Substitutions in a nanobody directed at phosphocarrier protein FPr

Target, FPr from Planctomycetaceae (possibly a single domain): MSPIAHMSGTALISRPVKLNLAQGLHIRACSRVVALVGGFDGQMRIRYGNRSADASSMFDLMQLAALPGADLVLEGQGDGAEAVLDALERFFSQTSESAE

Starting nanobody: QVQLQESGGGLVQPGGSLTLSCAASGYTSNVIFMGWFRQAPGKENEGVAAIYPRDGRITYADSVKGRFTISRDNAKDTVYLRMNSLKPEDTAIYYCASLNVVTVTGEPYLYWGQGTQVTVSS

The predicted pose of the binder on its target:
Amino acid sequence: MSPIAHMSGTALISRPVKLNLAQGLHIRACSRVVALVGGFDGQMRIRYGNRSADASSMFDLMQLAALPGADLVLEGQGDGAEAVLDALERFFSQTSESAE
Amino acid sequence: QVQLQESGGGLVQPGGSLTLSCAASGYTSNVIFMGWFRQAPGKENEGVAAIYPRDGRITYADSVKGRFTISRDNAKDTVYLRMNSLKPEDTAIYYCASLNVVTVTGEPYLYWGQGTQVTVSS
């Protein structure tokens, strides 16, 4: 049995993160998230309480209306999900969206 | 850099129709999405409709589903918003937006048009 095939296609990875961006998940920050998820063929979602957004959907992200300091959960599935989750976690740890 | 020019706005009665267009010019490669946002007086920007050229996905705000249709002419870098069954609550300035990867820097950038007024009033 190949561990790579078994692990790569089915695991859902969850990471709690805090939204440190000073303006929260405003429209330019949402566009940044969409760009970071661009090219990823798996599933990437951001959960804020009982609300959930497709991280590749500009409008889903905007509807979260997450404020500075929000506790989010990143949920990724698919090959390369860890790299995308790392990029998102780094982005949300910043206070300004311009510093990727 | 990308320049966006909207047209097609105007005054229309409730139940009427309008088609907005948005022509993109300049360095228009590497488009992540193109779409429409609107801002009504005293309200924040609201997403209306978007196209994601890489996979052809189209998304709509719930408030416009079934009434508005977005389309794109790839040959002309033009995006359209056909608006049917217009309601007074659709009154807003409609902005075209394009999220592109800037070729020189590799960085994403969100470009905006100047906006076009849509007024739905009897």
């Amino acid at each position: 049995m190949s561990p790579i095939a078994h692990m790569s296609g089915t695991a859902l990875i969850s990471r709690p993160v805090k939204l440190n961006l000073a303006q929260g998940l405003h429209i330019r920050a949402c566009s940044r998230v969409v760009a970071l998820v661009g090219g990823f063929d798996g599933q990437m979602r951001i959960r804020y309480g009982n609300r959930s957004a497709d991280a590749s959907s500009m409008f889903d992200l905007m509807q979260l209306a997450a404020l500075p300091g929000a506790d989010l959960v990143l949920e990724g599935q698919g090959d390369g999900a860890e790299a995308v989750l790392d990029a998102l976690e780094r982005f949300f740890s910043q206070t300004s969206e311009s510093a990727e | 850099q990308v320049q966006l020019q909207e047209s097609g706005g105007g005054l229309v009665q409730p139940g009427g129709s309008l088609t907005l267009s948005c022509a993109a010019s300049g360095y228009t490669s590497n488009v992540i999405f193109m779409g429409w946002f609107r801002q009504a007086p005293g309200k924040e920007n609201e997403g209306v409709a978007a196209i994601y050229p890489r996979d052809g996905r189209i998304t709509y705000a719930d408030s416009v589903k079934g009434r508005f249709t977005i389309s794109r002419d790839n040959a002309k870098d033009t995006v359209y918003l056909r608006m049917n069954s217009l309601k007074p609550e659709d009154t807003a300035i409609y902005y075209c937006a394009s999220l592109n990867v800037v070729t020189v820097t590799g960085e994403p950038y969100l470009y905006w048009g100047q906006g076009t007024q849509v007024t739905v009033s009897s």

The site comprised target helix residues I27, S31, R32, V34, A35, G38, M58, F59 and M62, strand residue D54, and loop residues G39, F40, D41, S56 and S57. Numbering is sequential along each chain, not by antibody convention. All structures and outcomes were computed, and real binding may differ. Each mutant was built on and compared with the reference, the best design so far.

1. R54->L + L110->K. In the binder's CDR2, R54 lay against target G39 and formed a salt bridge with D41, while L110 in CDR3 grazed target R28 and S31. The mutant was predicted to bind far worse. No reliable complex emerged. Losing the salt bridge or bringing lysine near target R28 could each have contributed.

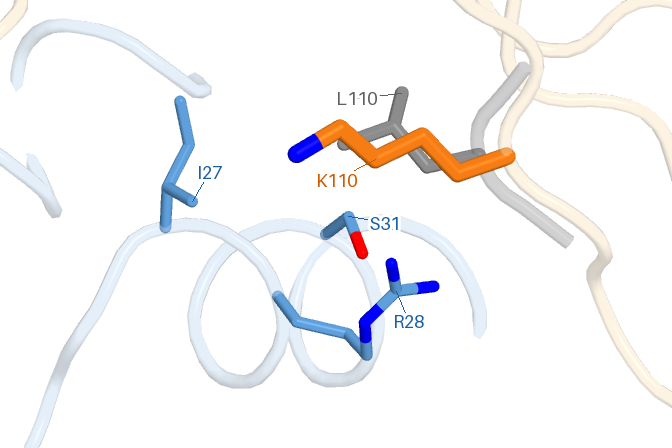
Binder L110->K, laid onto the reference pose near target I27, R28 and S31, with the old side chain gray, the new orange and target residues blue. Throughout, dashed lines are the polar contacts of just the one model drawn; a bond that most other predictions lack is treated as absent in the text.

2. R54->N + L99->F. Binder R54 again was replaced, now with L99 of CDR3, which rested on target S31 and V34. The predicted affinity was severely compromised, and the binder's placement became uncertain. Asparagine lacks arginine's reach and charge, and phenylalanine may have crowded the helix, but their effects were not separable.

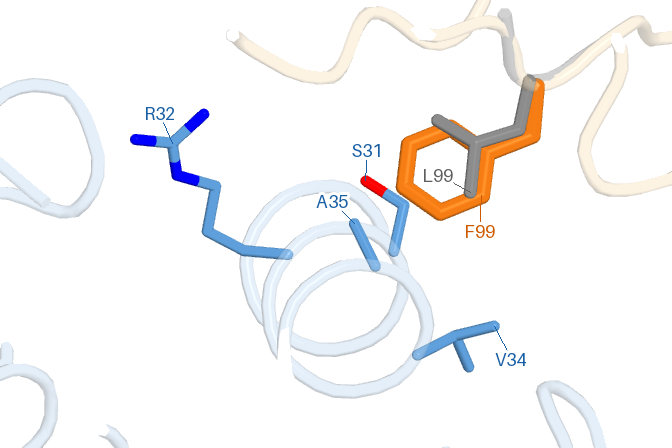
Binder L99->F, laid onto the reference pose beside target S31, R32, V34 and A35.

3. E107->K. This substitution reversed the charge of a CDR3 residue that formed a salt bridge with target R32. Modelled binding shifted favorably, and the mutant became the reference. K107 only brushed target E100. Attraction to that glutamate may have helped, although so faint a contact hardly explained the gain.

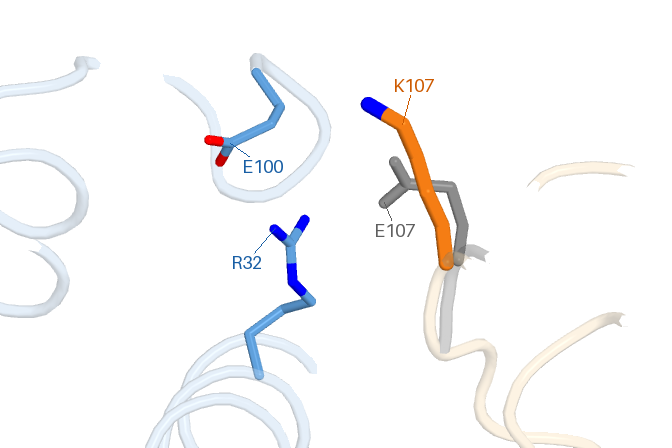
Binder E107->K with target R32 and E100.

4. F33->R + T59->Y. Binder F33, in CDR1, packed against target M58, and binder T59, in CDR2, lightly touched target F59. The mutant was expected to bind much more weakly. It found no dependable orientation. A charge beside the nonpolar methionine was a plausible cause, though the larger tyrosine might also have interfered.

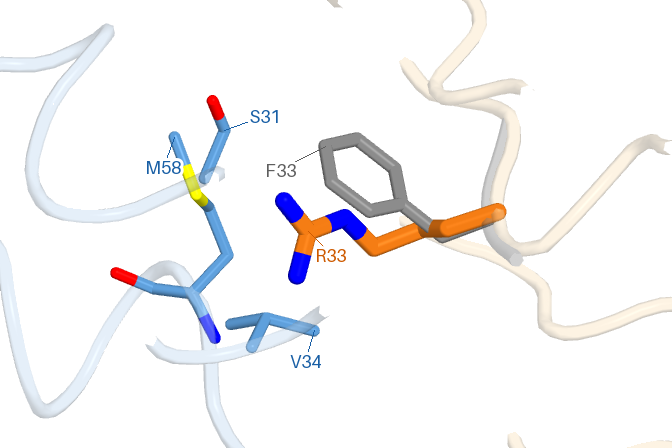
Binder F33->R, laid onto the reference pose near target S31, V34 and M58.

5. F33->L + R54->H. Binder F33 covered target M58, while R54 in this reference retained only its packing against target G39. Computed affinity fell sharply, and no convincing complex formed. Both replacements shortened the side chain, so either might have left a gap.

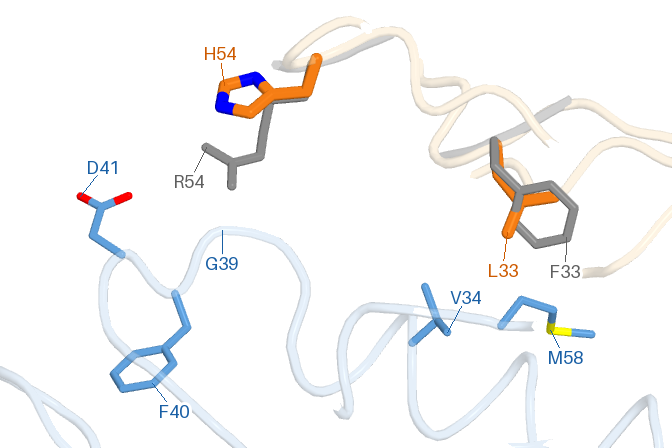
Binder F33->L + R54->H with target V34, G39, F40, D41 and M58.

6. R57->I. The binder's R57, in CDR2, hydrogen-bonded to both the backbone and side chain of target S56. The substitution shifted predicted binding very unfavorably, leaving the arrangement unresolved. An isoleucine side chain cannot donate hydrogen bonds, which suggested that this loop needed a polar partner.

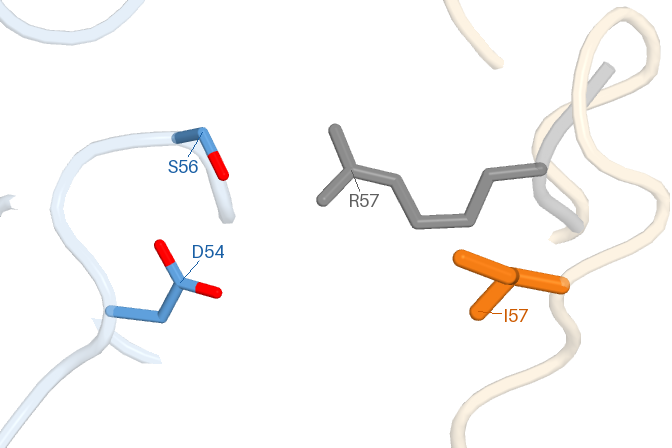
Binder R57->I beside target D54 and S56.

7. L110->W. Binder L110 now sat against target S31. The mutant bound far worse in the prediction, with no trustworthy placement. The broad indole ring was probably too large for the space beside the helix.

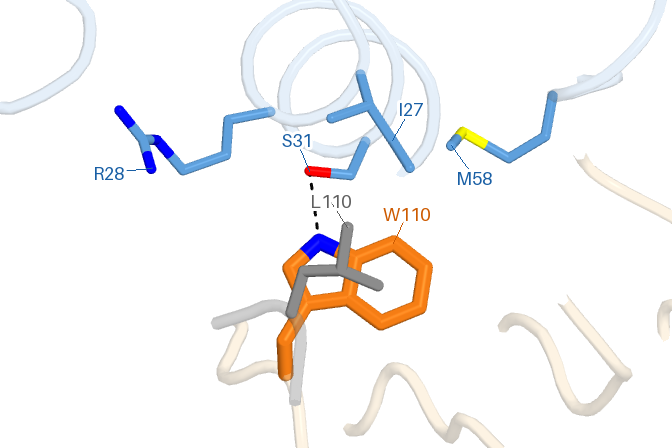
Binder L110->W among target I27, R28, S31 and M58.

8. R54->H + R57->L. These binder arginines supplied the packing on target G39 and the hydrogen bonds to target S56, respectively. Expected affinity was greatly reduced, and the model settled on no clear complex. Leucine, like isoleucine, could not replace the bonds to S56; the histidine's share remained unknown.

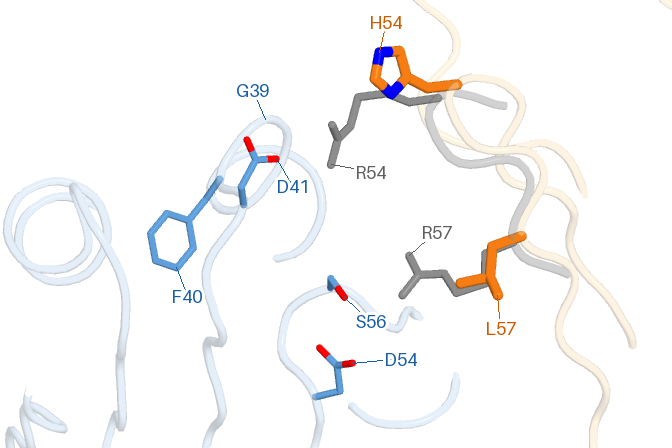
Binder R54->H + R57->L, laid onto the reference pose near target G39, F40, D41, D54 and S56.

9. V104->Y + K107->T. In the binder's CDR3, V104 had no persistent target contact and K107 just reached target E100. Together the substitutions moved computed binding in the unfavorable direction. Neither new residue engaged the target consistently. Removal of the positive charge or an altered loop shape might have been responsible.

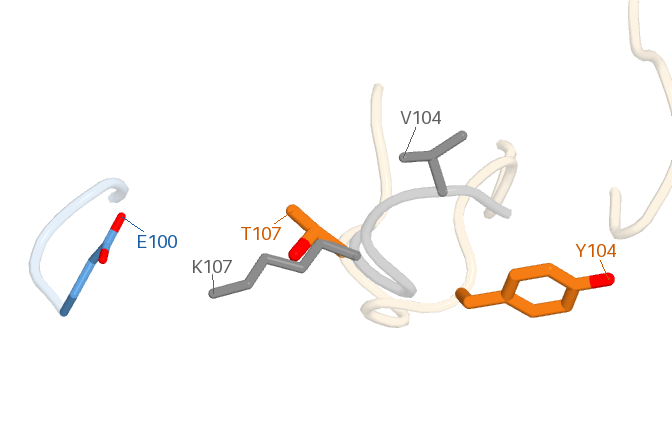
Binder V104->Y + K107->T with target E100.

10. N30->R + V102->D. Neither binder residue, N30 in CDR1 or V102 in CDR3, made lasting contact with the target. The mutant was predicted to bind better and became the reference, retaining K107. The new side chains also stayed clear of the target, but binder R54 gained a hydrogen bond to the backbone of target G39. An indirect adjustment of the loops was possible, with neither substitution individually credited.

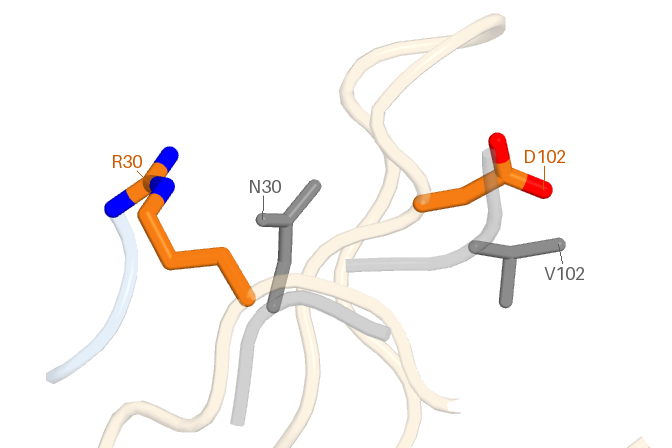
Binder N30->R + V102->D, with no target residue close enough to be drawn.

11. R54->K. Binder R54 now packed on target G39, bonded to its backbone and was again paired with target D41. Predicted affinity was about conserved, and the reference was unchanged. K54 kept the salt bridge but lost both interactions with G39, suggesting that a long, positive side chain mattered more than those contacts.

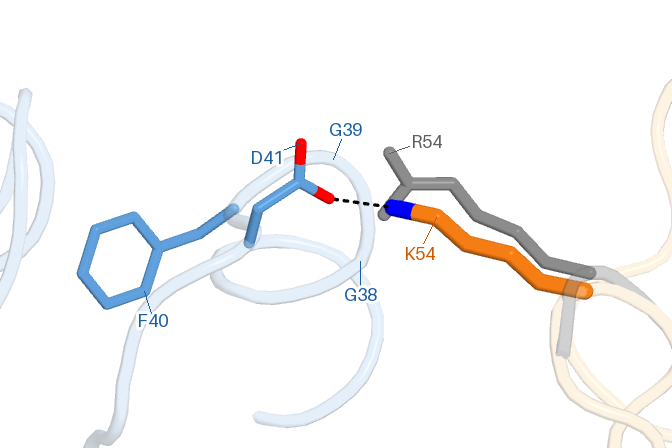
Binder R54->K beside target G38, G39, F40 and D41.

12. L99->Y. Binder L99 lay across target S31 and V34. The substitution set modelled binding back greatly, and no credible complex remained. As with the earlier phenylalanine, a rigid aromatic ring probably fitted this helical surface poorly.

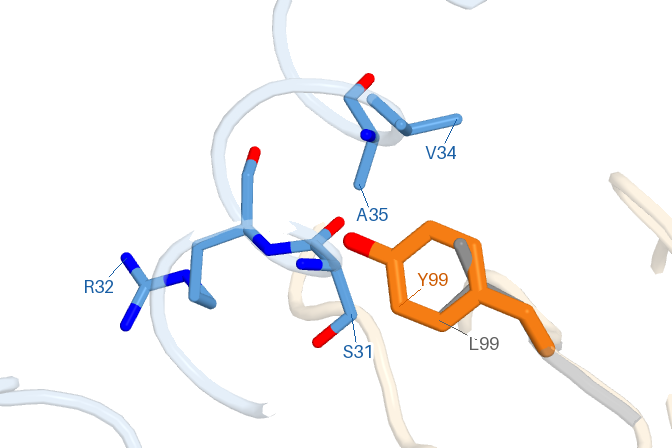
Binder L99->Y, laid onto the reference pose beside target S31, R32, V34 and A35.

13. I32->P. The binder's I32, in CDR1, packed against target A35. The mutant was computed to bind much worse. P32 only skimmed target V34, while binder L99 picked up contact with A35. Proline offers less nonpolar reach and constrains the backbone, so it may have both weakened the packing and distorted CDR1.

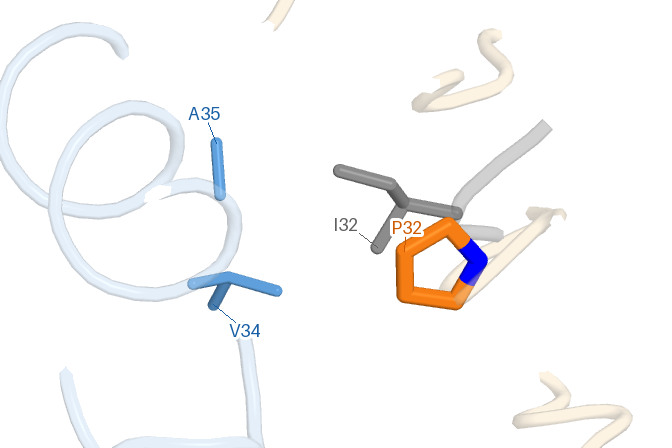
Binder I32->P with target V34 and A35.

14. F33->W. This substitution enlarged the binder ring resting on target M58. Predicted affinity dropped steeply, and the binder had no well-defined position. Tryptophan preserved aromatic character, so its size or shape was the likely difficulty. With the arginine and leucine mutants, both of which carried a second substitution, this suggested a close fit for phenylalanine.

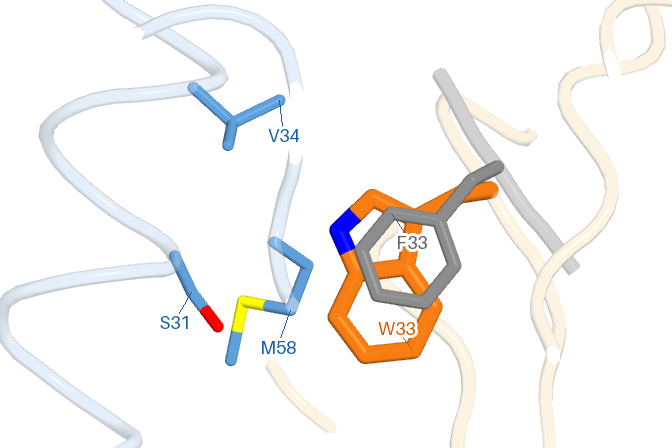
Binder F33->W near target S31, V34 and M58.

15. R54->K + N100->A. Binder R54 engaged target G39 and D41, whereas N100, in CDR3, had no regular target contact. Expected binding shifted unfavorably. K54 again kept only the D41 salt bridge, A100 remained uninvolved, and binder L99 gained contact with target A35. Because R54->K alone had been roughly neutral, N100->A was the likelier cause, perhaps through the shape of CDR3.

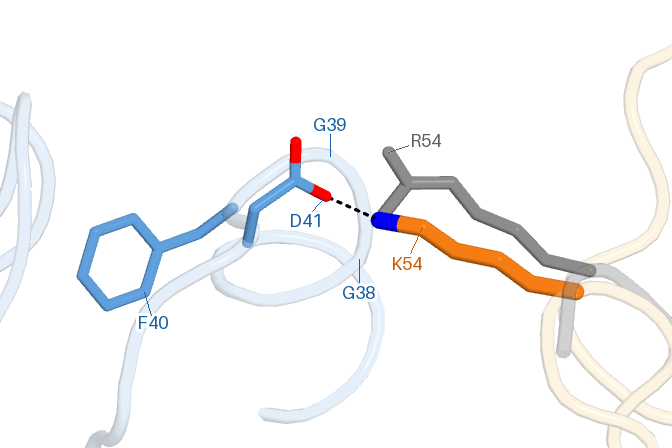
Binder R54->K with target G38, G39, F40 and D41.

16. Y52->M + L110->Y. Binder Y52, in CDR2, hydrogen-bonded to the backbone of target M58, and L110 rested on target S31. The mutant was predicted to bind far more weakly, without a reliable docked structure. Methionine lacked the tyrosine hydroxyl, and a ring at 110 may have caused crowding, as proposed for tryptophan; either could have sufficed.

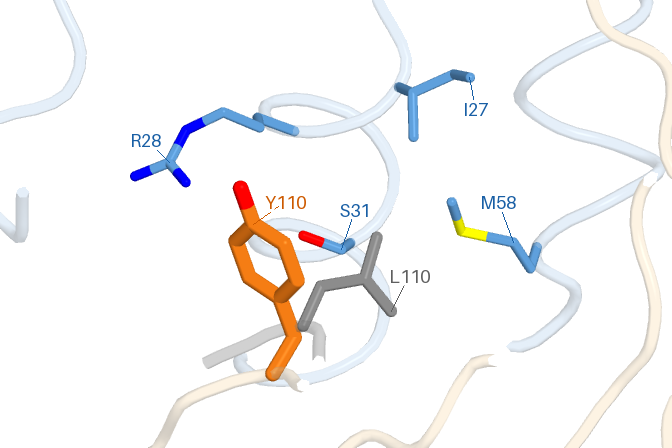
Binder L110->Y, laid onto the reference pose among target I27, R28, S31 and M58.

The best design overall was mutant 10, carrying N30->R + V102->D + E107->K. Its interface was modelled with confidence, and it was predicted to bind better than the starting nanobody.

Final sequence: QVQLQESGGGLVQPGGSLTLSCAASGYTSRVIFMGWFRQAPGKENEGVAAIYPRDGRITYADSVKGRFTISRDNAKDTVYLRMNSLKPEDTAIYYCASLNVDTVTGKPYLYWGQGTQVTVSS

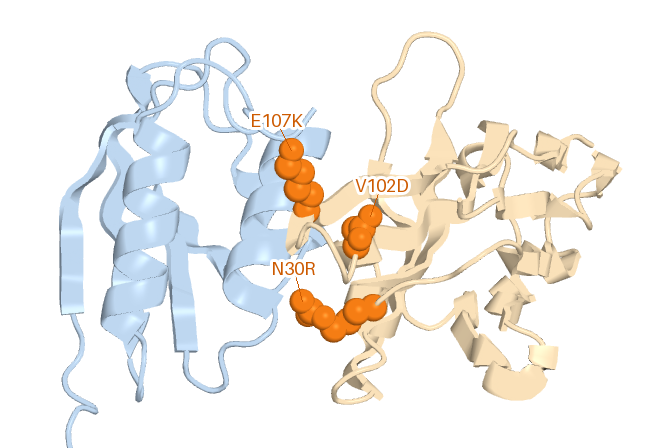
The final complex, with the target pale blue, the binder pale orange and side chains differing from the start as orange spheres.

Against this target, the predictions favored closely fitted nonpolar side chains on the helices: binder I32 on target A35, F33 on M58, L99 on S31 and V34, and L110 on S31. Further packing, never varied, came from binder F37 on target M58, F59 and M62, A50 on F59, P108 on R32 and A35, and N45 and W112 on I27.

The target's loops appeared to want long, positive partners. Arginine or lysine at binder position 54 paired with target D41, while binder R57 bonded to target S56 and, in the final design, formed a salt bridge with target D54. Binder Y52 supplied a hydrogen bond to the target M58 backbone, though its importance was not isolated. At the periphery, the predictions favored binder K107, the R30 and D102 pair, and probably retention of N100. They disfavored aromatic rings at binder positions 99 and 110, tryptophan at 33, proline at 32 and aliphatic residues at 57.